Nanobody replacements against a winged helix-turn-helix protein

The target was a winged helix-turn-helix domain-containing protein from Planctomycetota, possibly one domain of a longer chain. All structures and binding outcomes here were predicted by computation, and none was measured.

Target: MATATLENELDTIGYTAGMIWHFLGDNGPTTMTQLVKAIDAPRDKVMQGVGWLAREGKICYEEGSRSKTIRLV

Starting nanobody: QVQLQESGGGLVQAGDSLRLSCAASGRAFSDYNMGWFRQAPGKEREFVAGINARDDSTHYADFVKGRFTISRDNVKNTVYLQMNSLKPEDTAVYYCAAVKSGLKISTEEYISYWGQGTQVTVSS

Here is the predicted structure of the unmutated complex.
Amino acid sequence: MATATLENELDTIGYTAGMIWHFLGDNGPTTMTQLVKAIDAPRDKVMQGVGWLAREGKICYEEGSRSKTIRLV
Amino acid sequence: QVQLQESGGGLVQAGDSLRLSCAASGRAFSDYNMGWFRQAPGKEREFVAGINARDDSTHYADFVKGRFTISRDNVKNTVYLQMNSLKPEDTAVYYCAAVKSGLKISTEEYISYWGQGTQVTVSS
Repeated sequence: MATATLENELDTIGYTAGMIWHFLGDNGPTTMTQLVKAIDAPRDKVMQGVGWLAREGKICYEEGSRSKTIRLV
Repeated sequence: QVQLQESGGGLVQAGDSLRLSCAASGRAFSDYNMGWFRQAPGKEREFVAGINARDDSTHYADFVKGRFTISRDNVKNTVYLQMNSLKPEDTAVYYCAAVKSGLKISTEEYISYWGQGTQVTVSS
């Protein structure tokens, strides 16, 4: 079960990243607060998913007037 | 395009039970998280219950307190809300709602499709 636990965590991160990727494609530039509000996952998992997309080079950050937004490259 | 049609509303007395149905037509029903919202006169529309498309996990507003049960039938493309121990404060128009899988059903801003609503009136 320990080995399955690690693989389950990686699968969860990848799945959450997929949800975020689709959301950004549909909605354009989005703040972290907006992603946490919209994505059907806990805040920590949403943040991990954003990190996954960032590592894959699929997102970038843009400065907004109040806060940074995240968008697809 | 998905179309949602609620049914099963009506006038009941406090303590009674009522079952609402929401029939979905159009695109694949299994791609959507489904749920119920309600709007009482003079109040904002509020989340009642939701069911996740992938694992059928359920979520309820705090005011439900175990009185309502949401379920779905993927063969009939229908979502149900079993409402038990009804109270006068449950009086509202009940709306069926759908959002793409992966998004929270409880966040009204991202709801893709709404039904037209069915009236539930609970007299004391």

Numbering runs sequentially along each chain. The nanobody sat mainly on its CDR3 loop. Its G102 and K104 made backbone-to-backbone hydrogen bonds with target D40 and A38, while K104 and T107 bonded to the backbone of target V36 and K37. Binder L103 and Y110 rested against the target's helical F23 and A38, and K100 formed a salt bridge with target D26. From CDR2, N52 hydrogen-bonded to D40 in a target loop, and R54 to target Y15. Each round altered the template, meaning the best design so far, and was judged against it.

Round 1. Y110F in CDR3 was likely a wash, and the template stayed. Both rings lay against target F23 and A38, and phenylalanine also reached K37. The tyrosine hydroxyl appeared dispensable.

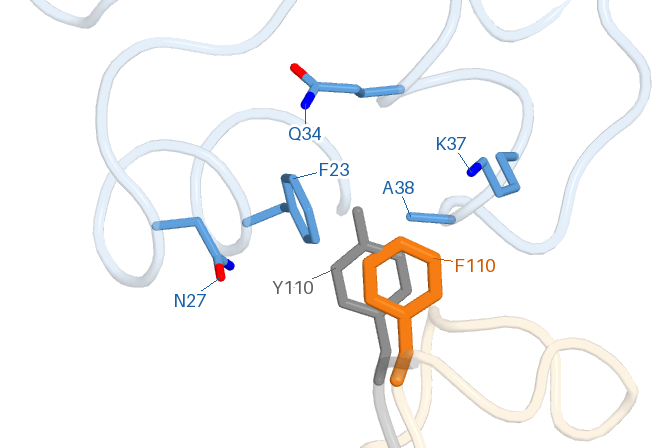
Y110F beside target F23, K37 and A38, with the old side chain gray, the new one orange and target residues blue. Each close-up shows one of several predicted models, with close polar atoms joined by dashes; only those that persist from model to model count as bonds in the text.

Round 2. Following N33Y and L103F, the complex showed severely impaired predicted binding. Binder N33 in CDR1 had only grazed target D40, while L103 had rested on F23 and A38. The variant had no reliable pose. Two added rings may have crowded the interface, but neither could be blamed alone.

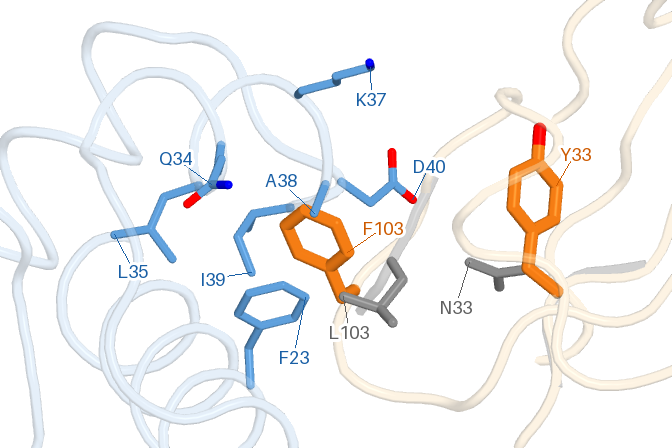
N33Y and L103F overlaid on the template's pose, near target F23, A38 and D40.

Round 3. S101F was tried in CDR3; binding dropped, per the model. Serine had scarcely reached target Y15, whereas phenylalanine lay against both Y15 and M19. These added hydrophobic contacts looked favorable and did not explain the loss.

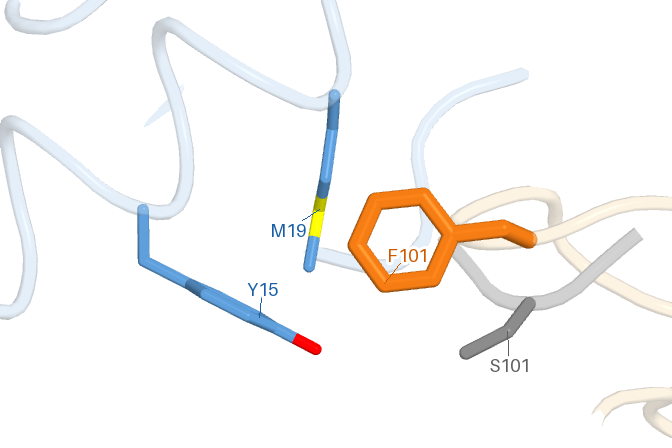
S101F with target Y15 and M19.

Round 4. G102V with T107R was likely a major setback. Binder G102 had bonded to the backbone of target D40, and T107 to that of K37, but the variant could not be placed with confidence. Branched valine might have strained the loop, or arginine might have been repelled by K37.

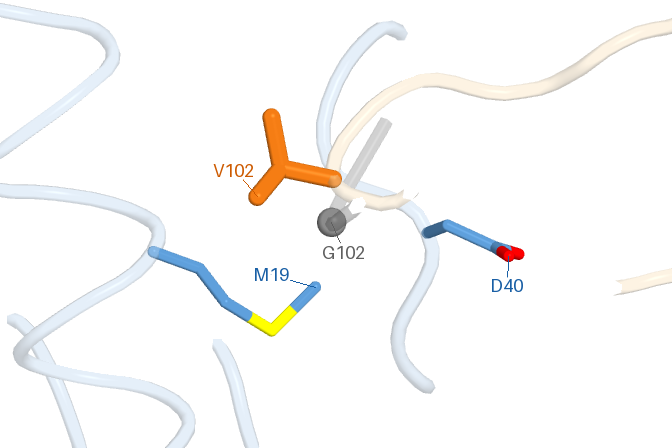
G102V with target M19 and D40.

Round 5. After L103M and K104H, modelled binding was greatly impaired, and no dependable pose emerged. Binder L103 had covered target F23 and A38. K104 had bonded to the backbone of V36 and A38 while lying along A38, I39 and D40. Shorter, mostly neutral histidine may have been a poor substitute, though methionine could also have contributed.

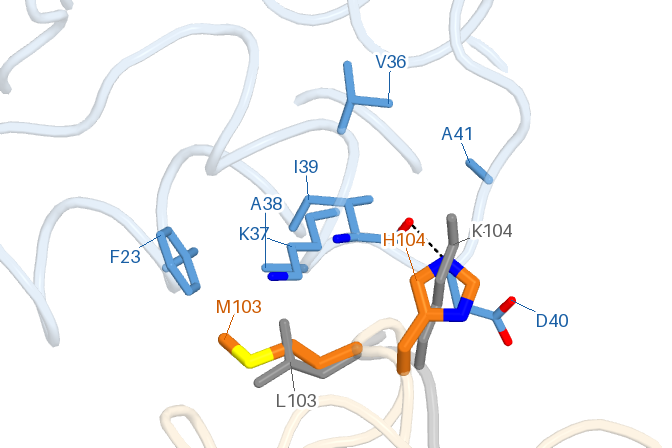
L103M and K104H with target F23 and the stretch from V36 to A41.

Round 6. With Y32F in CDR1, binding held steady, per the model, and the template was retained. Neither ring made lasting contact with the target, which probably explained why removing the hydroxyl mattered little.

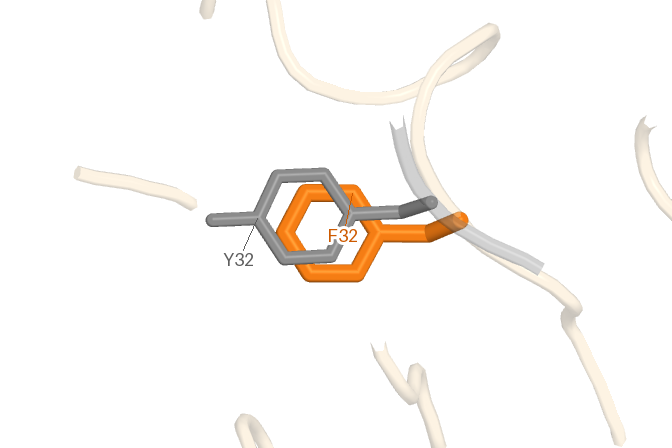
Y32F, with no target residue close enough to draw.

Round 7. N52E with K100H was likely a severe setback, leaving the pose uncertain. Binder N52 had hydrogen-bonded to target D40, and K100 had paired with D26. Adding a negative charge near one aspartate while removing a positive charge from the other plausibly hurt, although the effects were not separated.

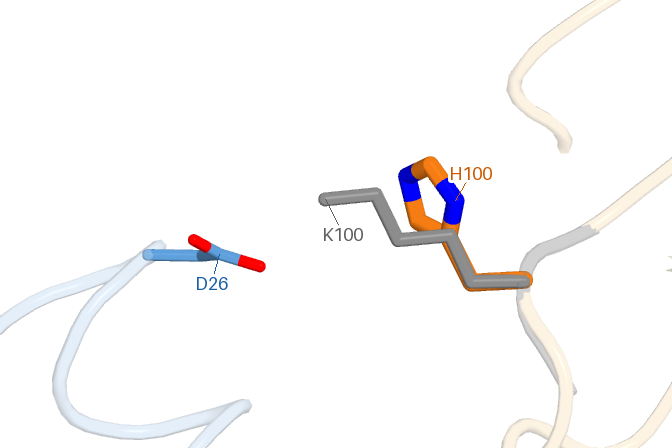
K100H overlaid on the template's pose, with target D26.

Round 8. Following G102R, the complex showed impaired predicted binding. Arginine preserved glycine's backbone bond to target D40 and added contact with M19 and H22, but the salt bridge from binder K100 to target D26 disappeared. The long, charged side chain may have cost more through that disturbance than it gained.

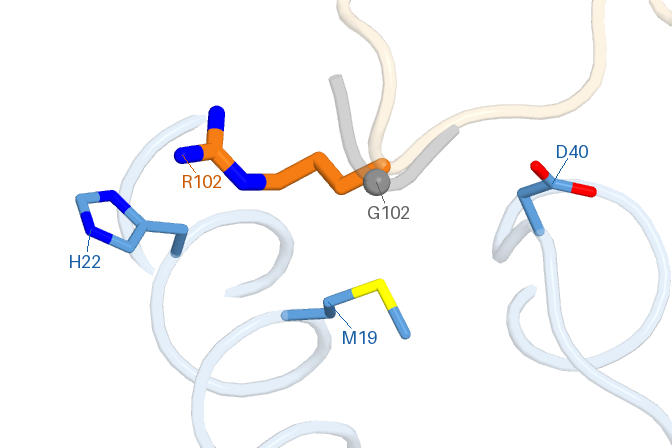
G102R with target M19, H22 and D40.

Round 9. N33L and S101A were tried together; binding fell sharply, per the model, with no trustworthy pose. Binder N33 and S101 had only brushed target D40 and Y15, respectively, so their contacts did not account for the result. Either polar side chain might have helped shape the binding loops.

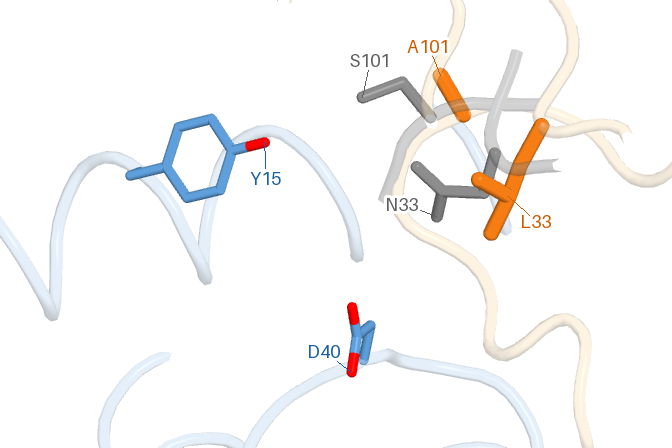
N33L and S101A with target Y15 and D40.

Round 10. G102S with T107I was likely a large step backward. The original binder residues had bonded to the backbone of target D40 and K37, whereas the variant had no settled placement. Serine could have altered the loop's shape, and isoleucine lacked threonine's hydroxyl, but the cause remained unresolved.

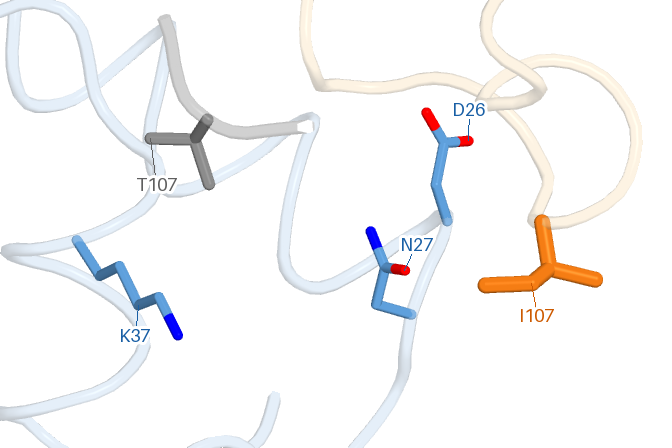
T107I overlaid on the template's pose, with target D26, N27 and K37.

Round 11. Following R54H and Y110S, predicted binding was heavily impaired and the pose became unreliable. Binder R54 had leaned on and bonded to target Y15, while Y110 had covered F23 and A38. Both replacements shortened the reach, and serine offered little to a hydrophobic patch, so either could have mattered.

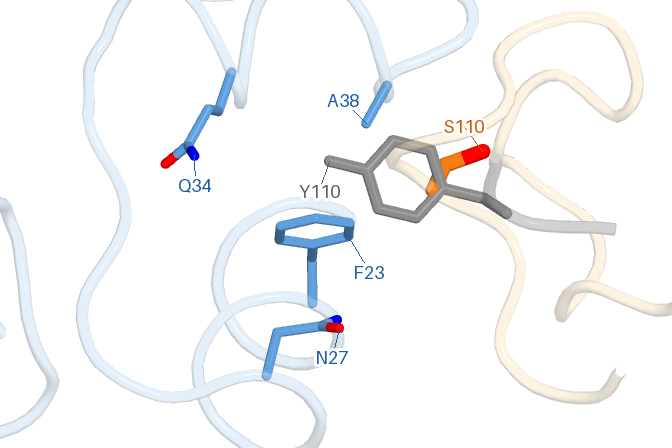
Y110S with target F23, N27, Q34 and A38.

Round 12. N52R was tried in CDR2; binding rose, per the model, and this variant became the template. Asparagine had offered target D40 a neutral hydrogen bond. Arginine lay against it and formed a salt bridge, suggesting that this acidic loop residue favored a positively charged partner.

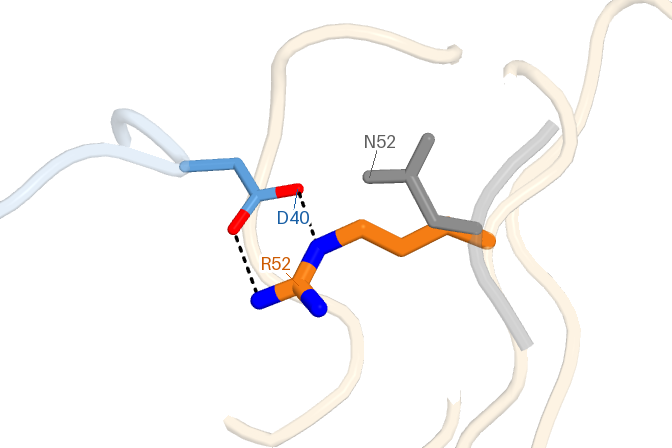
N52R with target D40.

Round 13. R54N with L103G was likely a serious setback, and no credible pose was found. Binder R54 had rested on target Y15, and L103 on F23 and A38. Shortening one side chain and deleting the other probably removed useful packing, while glycine may also have loosened CDR3.

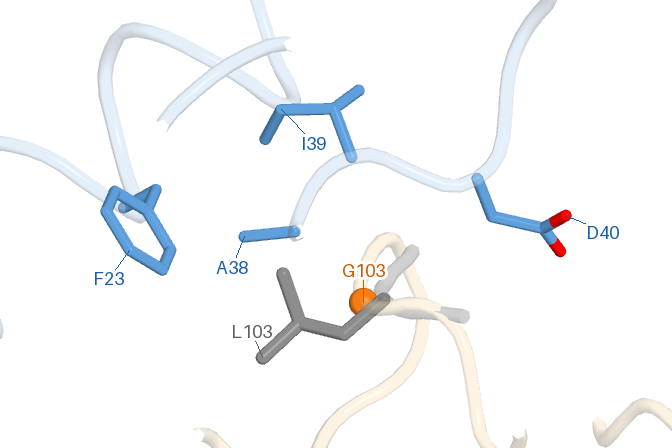
L103G with target F23, A38, I39 and D40.

Round 14. Following L103V and Y110F, the complex showed improved predicted binding, and both were carried forward. Valine kept leucine's contact with target F23 but gave up A38. F110 touched F23 and A38, as tyrosine had, plus K37, while binder T107 lost its hydrogen bond and packing with K37. Y110F had been neutral on the starting design, hinting that valine or the combination helped, but L103V was never tested alone.

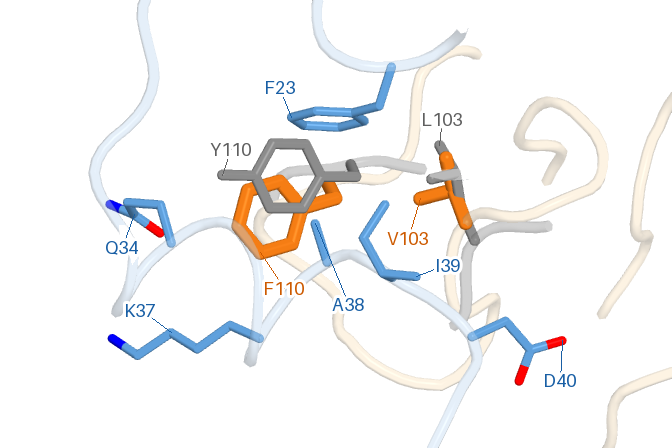
L103V and Y110F with target F23, K37 and A38.

Round 15. R54G and K100Y were tried; binding dropped steeply, per the model. Glycine lost arginine's contact with target Y15, and Y100 traded the D26 salt bridge for hydrogen bonding and packing with H22. Binder Y32 now engaged D26, while K104 gained a bond to the K37 backbone and left I39. The new contacts apparently could not repay the losses.

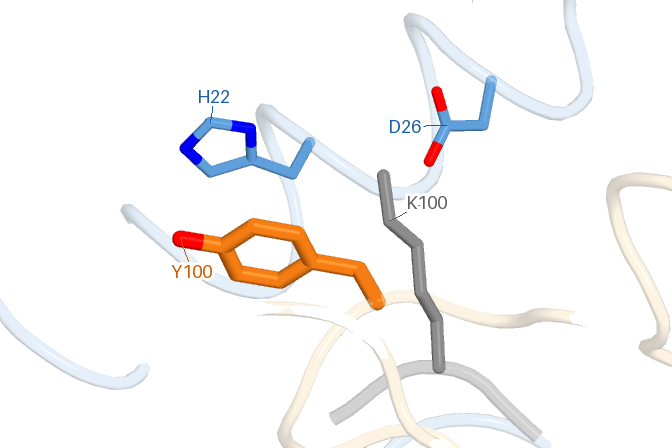
K100Y with target H22 and D26.

Round 16. R52K with F110W was likely a major setback. Lysine kept the salt bridge to target D40. Tryptophan retained F23 and A38 but exchanged K37 for N27 and Q34, and binder T107 regained its bond to the K37 backbone. The contacts did not readily explain so large a drop; ring bulk or lysine's different geometry might have contributed.

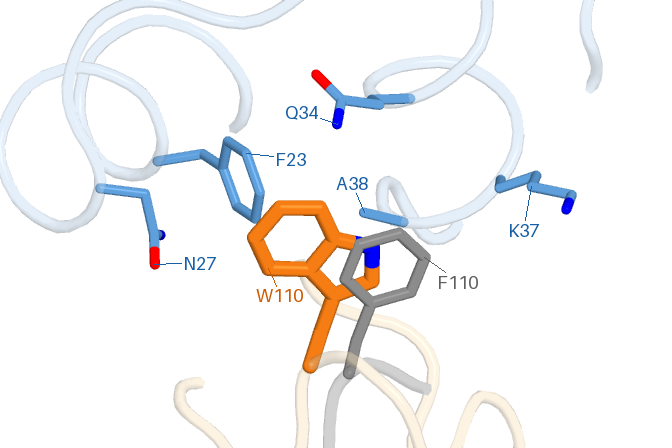
F110W with target F23, N27, Q34, K37 and A38.

Round 17. After R52Y and E109R, predicted binding was much impaired. Tyrosine touched target D40 without arginine's salt bridge. Binder E109 had skimmed target Q34 and K37, whereas R109 skimmed only Q34, and binder K104 gained packing with A38. Losing the charge pair and putting a positive charge near K37 were both plausible causes.

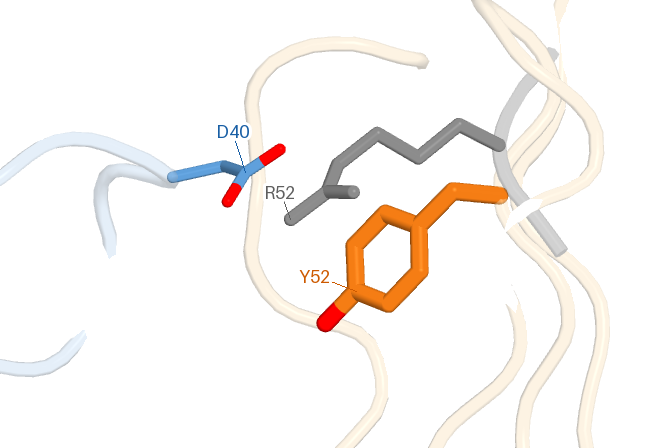
R52Y with target D40.

Round 18. G102N and T107V were tried; binding rose, per the model, and both entered the template. N102 kept the backbone bond to target D40, while also resting on M19 and bonding to its backbone. V107 lay against target K37, which threonine had by then barely reached. A compact amide and a small hydrophobic group seemed to suit these spots, though neither could be credited alone.

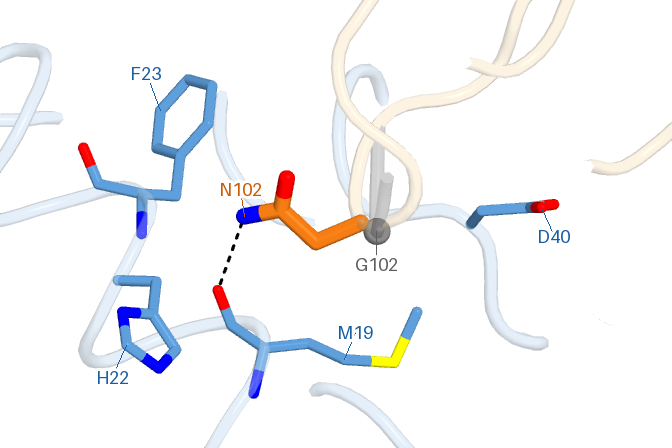
G102N with target M19, H22, F23 and D40.

Round 19. R54L with F110M was likely a setback. Leucine still rested on target Y15, and methionine on F23 and A38, but phenylalanine's contact with K37 was gone, as was a hydrogen bond from binder E109 to target Q34. Flexible methionine may have supported that edge less well than a ring, though losing arginine could also have mattered.

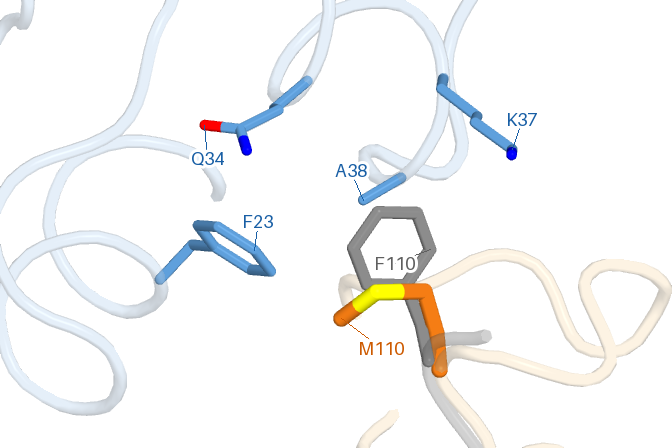
F110M with target F23, Q34, K37 and A38.

The best design came from round 18 and carried N52R, G102N, L103V, T107V and Y110F. It had a confidently modelled interface and was predicted to bind far better than the start.

Final nanobody: QVQLQESGGGLVQAGDSLRLSCAASGRAFSDYNMGWFRQAPGKEREFVAGIRARDDSTHYADFVKGRFTISRDNVKNTVYLQMNSLKPEDTAVYYCAAVKSNVKISVEEFISYWGQGTQVTVSS

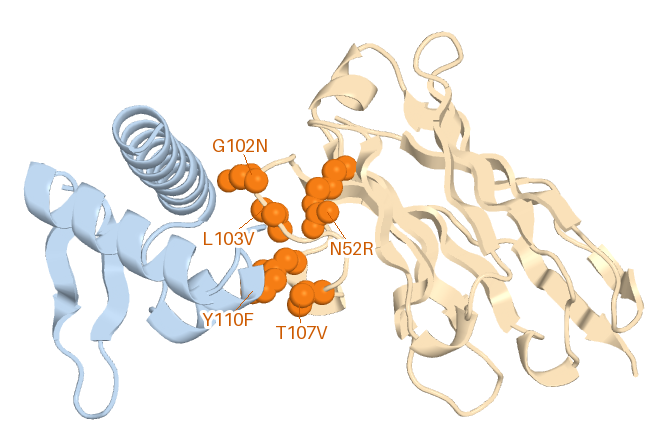
The whole final complex, with the target pale blue, the binder pale orange and side chains that differ from the start as orange spheres.

The predictions favored a binder that met the target's charges, with R52 at target D40, the only gain isolated to one replacement, and K100 at target D26. In the final pose, binder E109 also paired with target K37 and bonded to Q34. CDR3 supplied the main grip, with N102 bonding to the backbone of target M19 and D40, and K104 to that of V36 and A38. The favored packing came from modest hydrophobic groups, namely V103 on target F23, V107 on K37 and the F110 ring across F23, K37 and A38, alongside the long R54 on Y15.

The predictions disfavored phenylalanine at binder position 101 and arginine at 102, even though both added contacts. More tentatively, since the evidence came from paired replacements, they argued against changing N33, R54 or K104, removing the positive charge at 52 or 100, reversing the charge at 109, or straying far from the favored sizes at 103 and 110.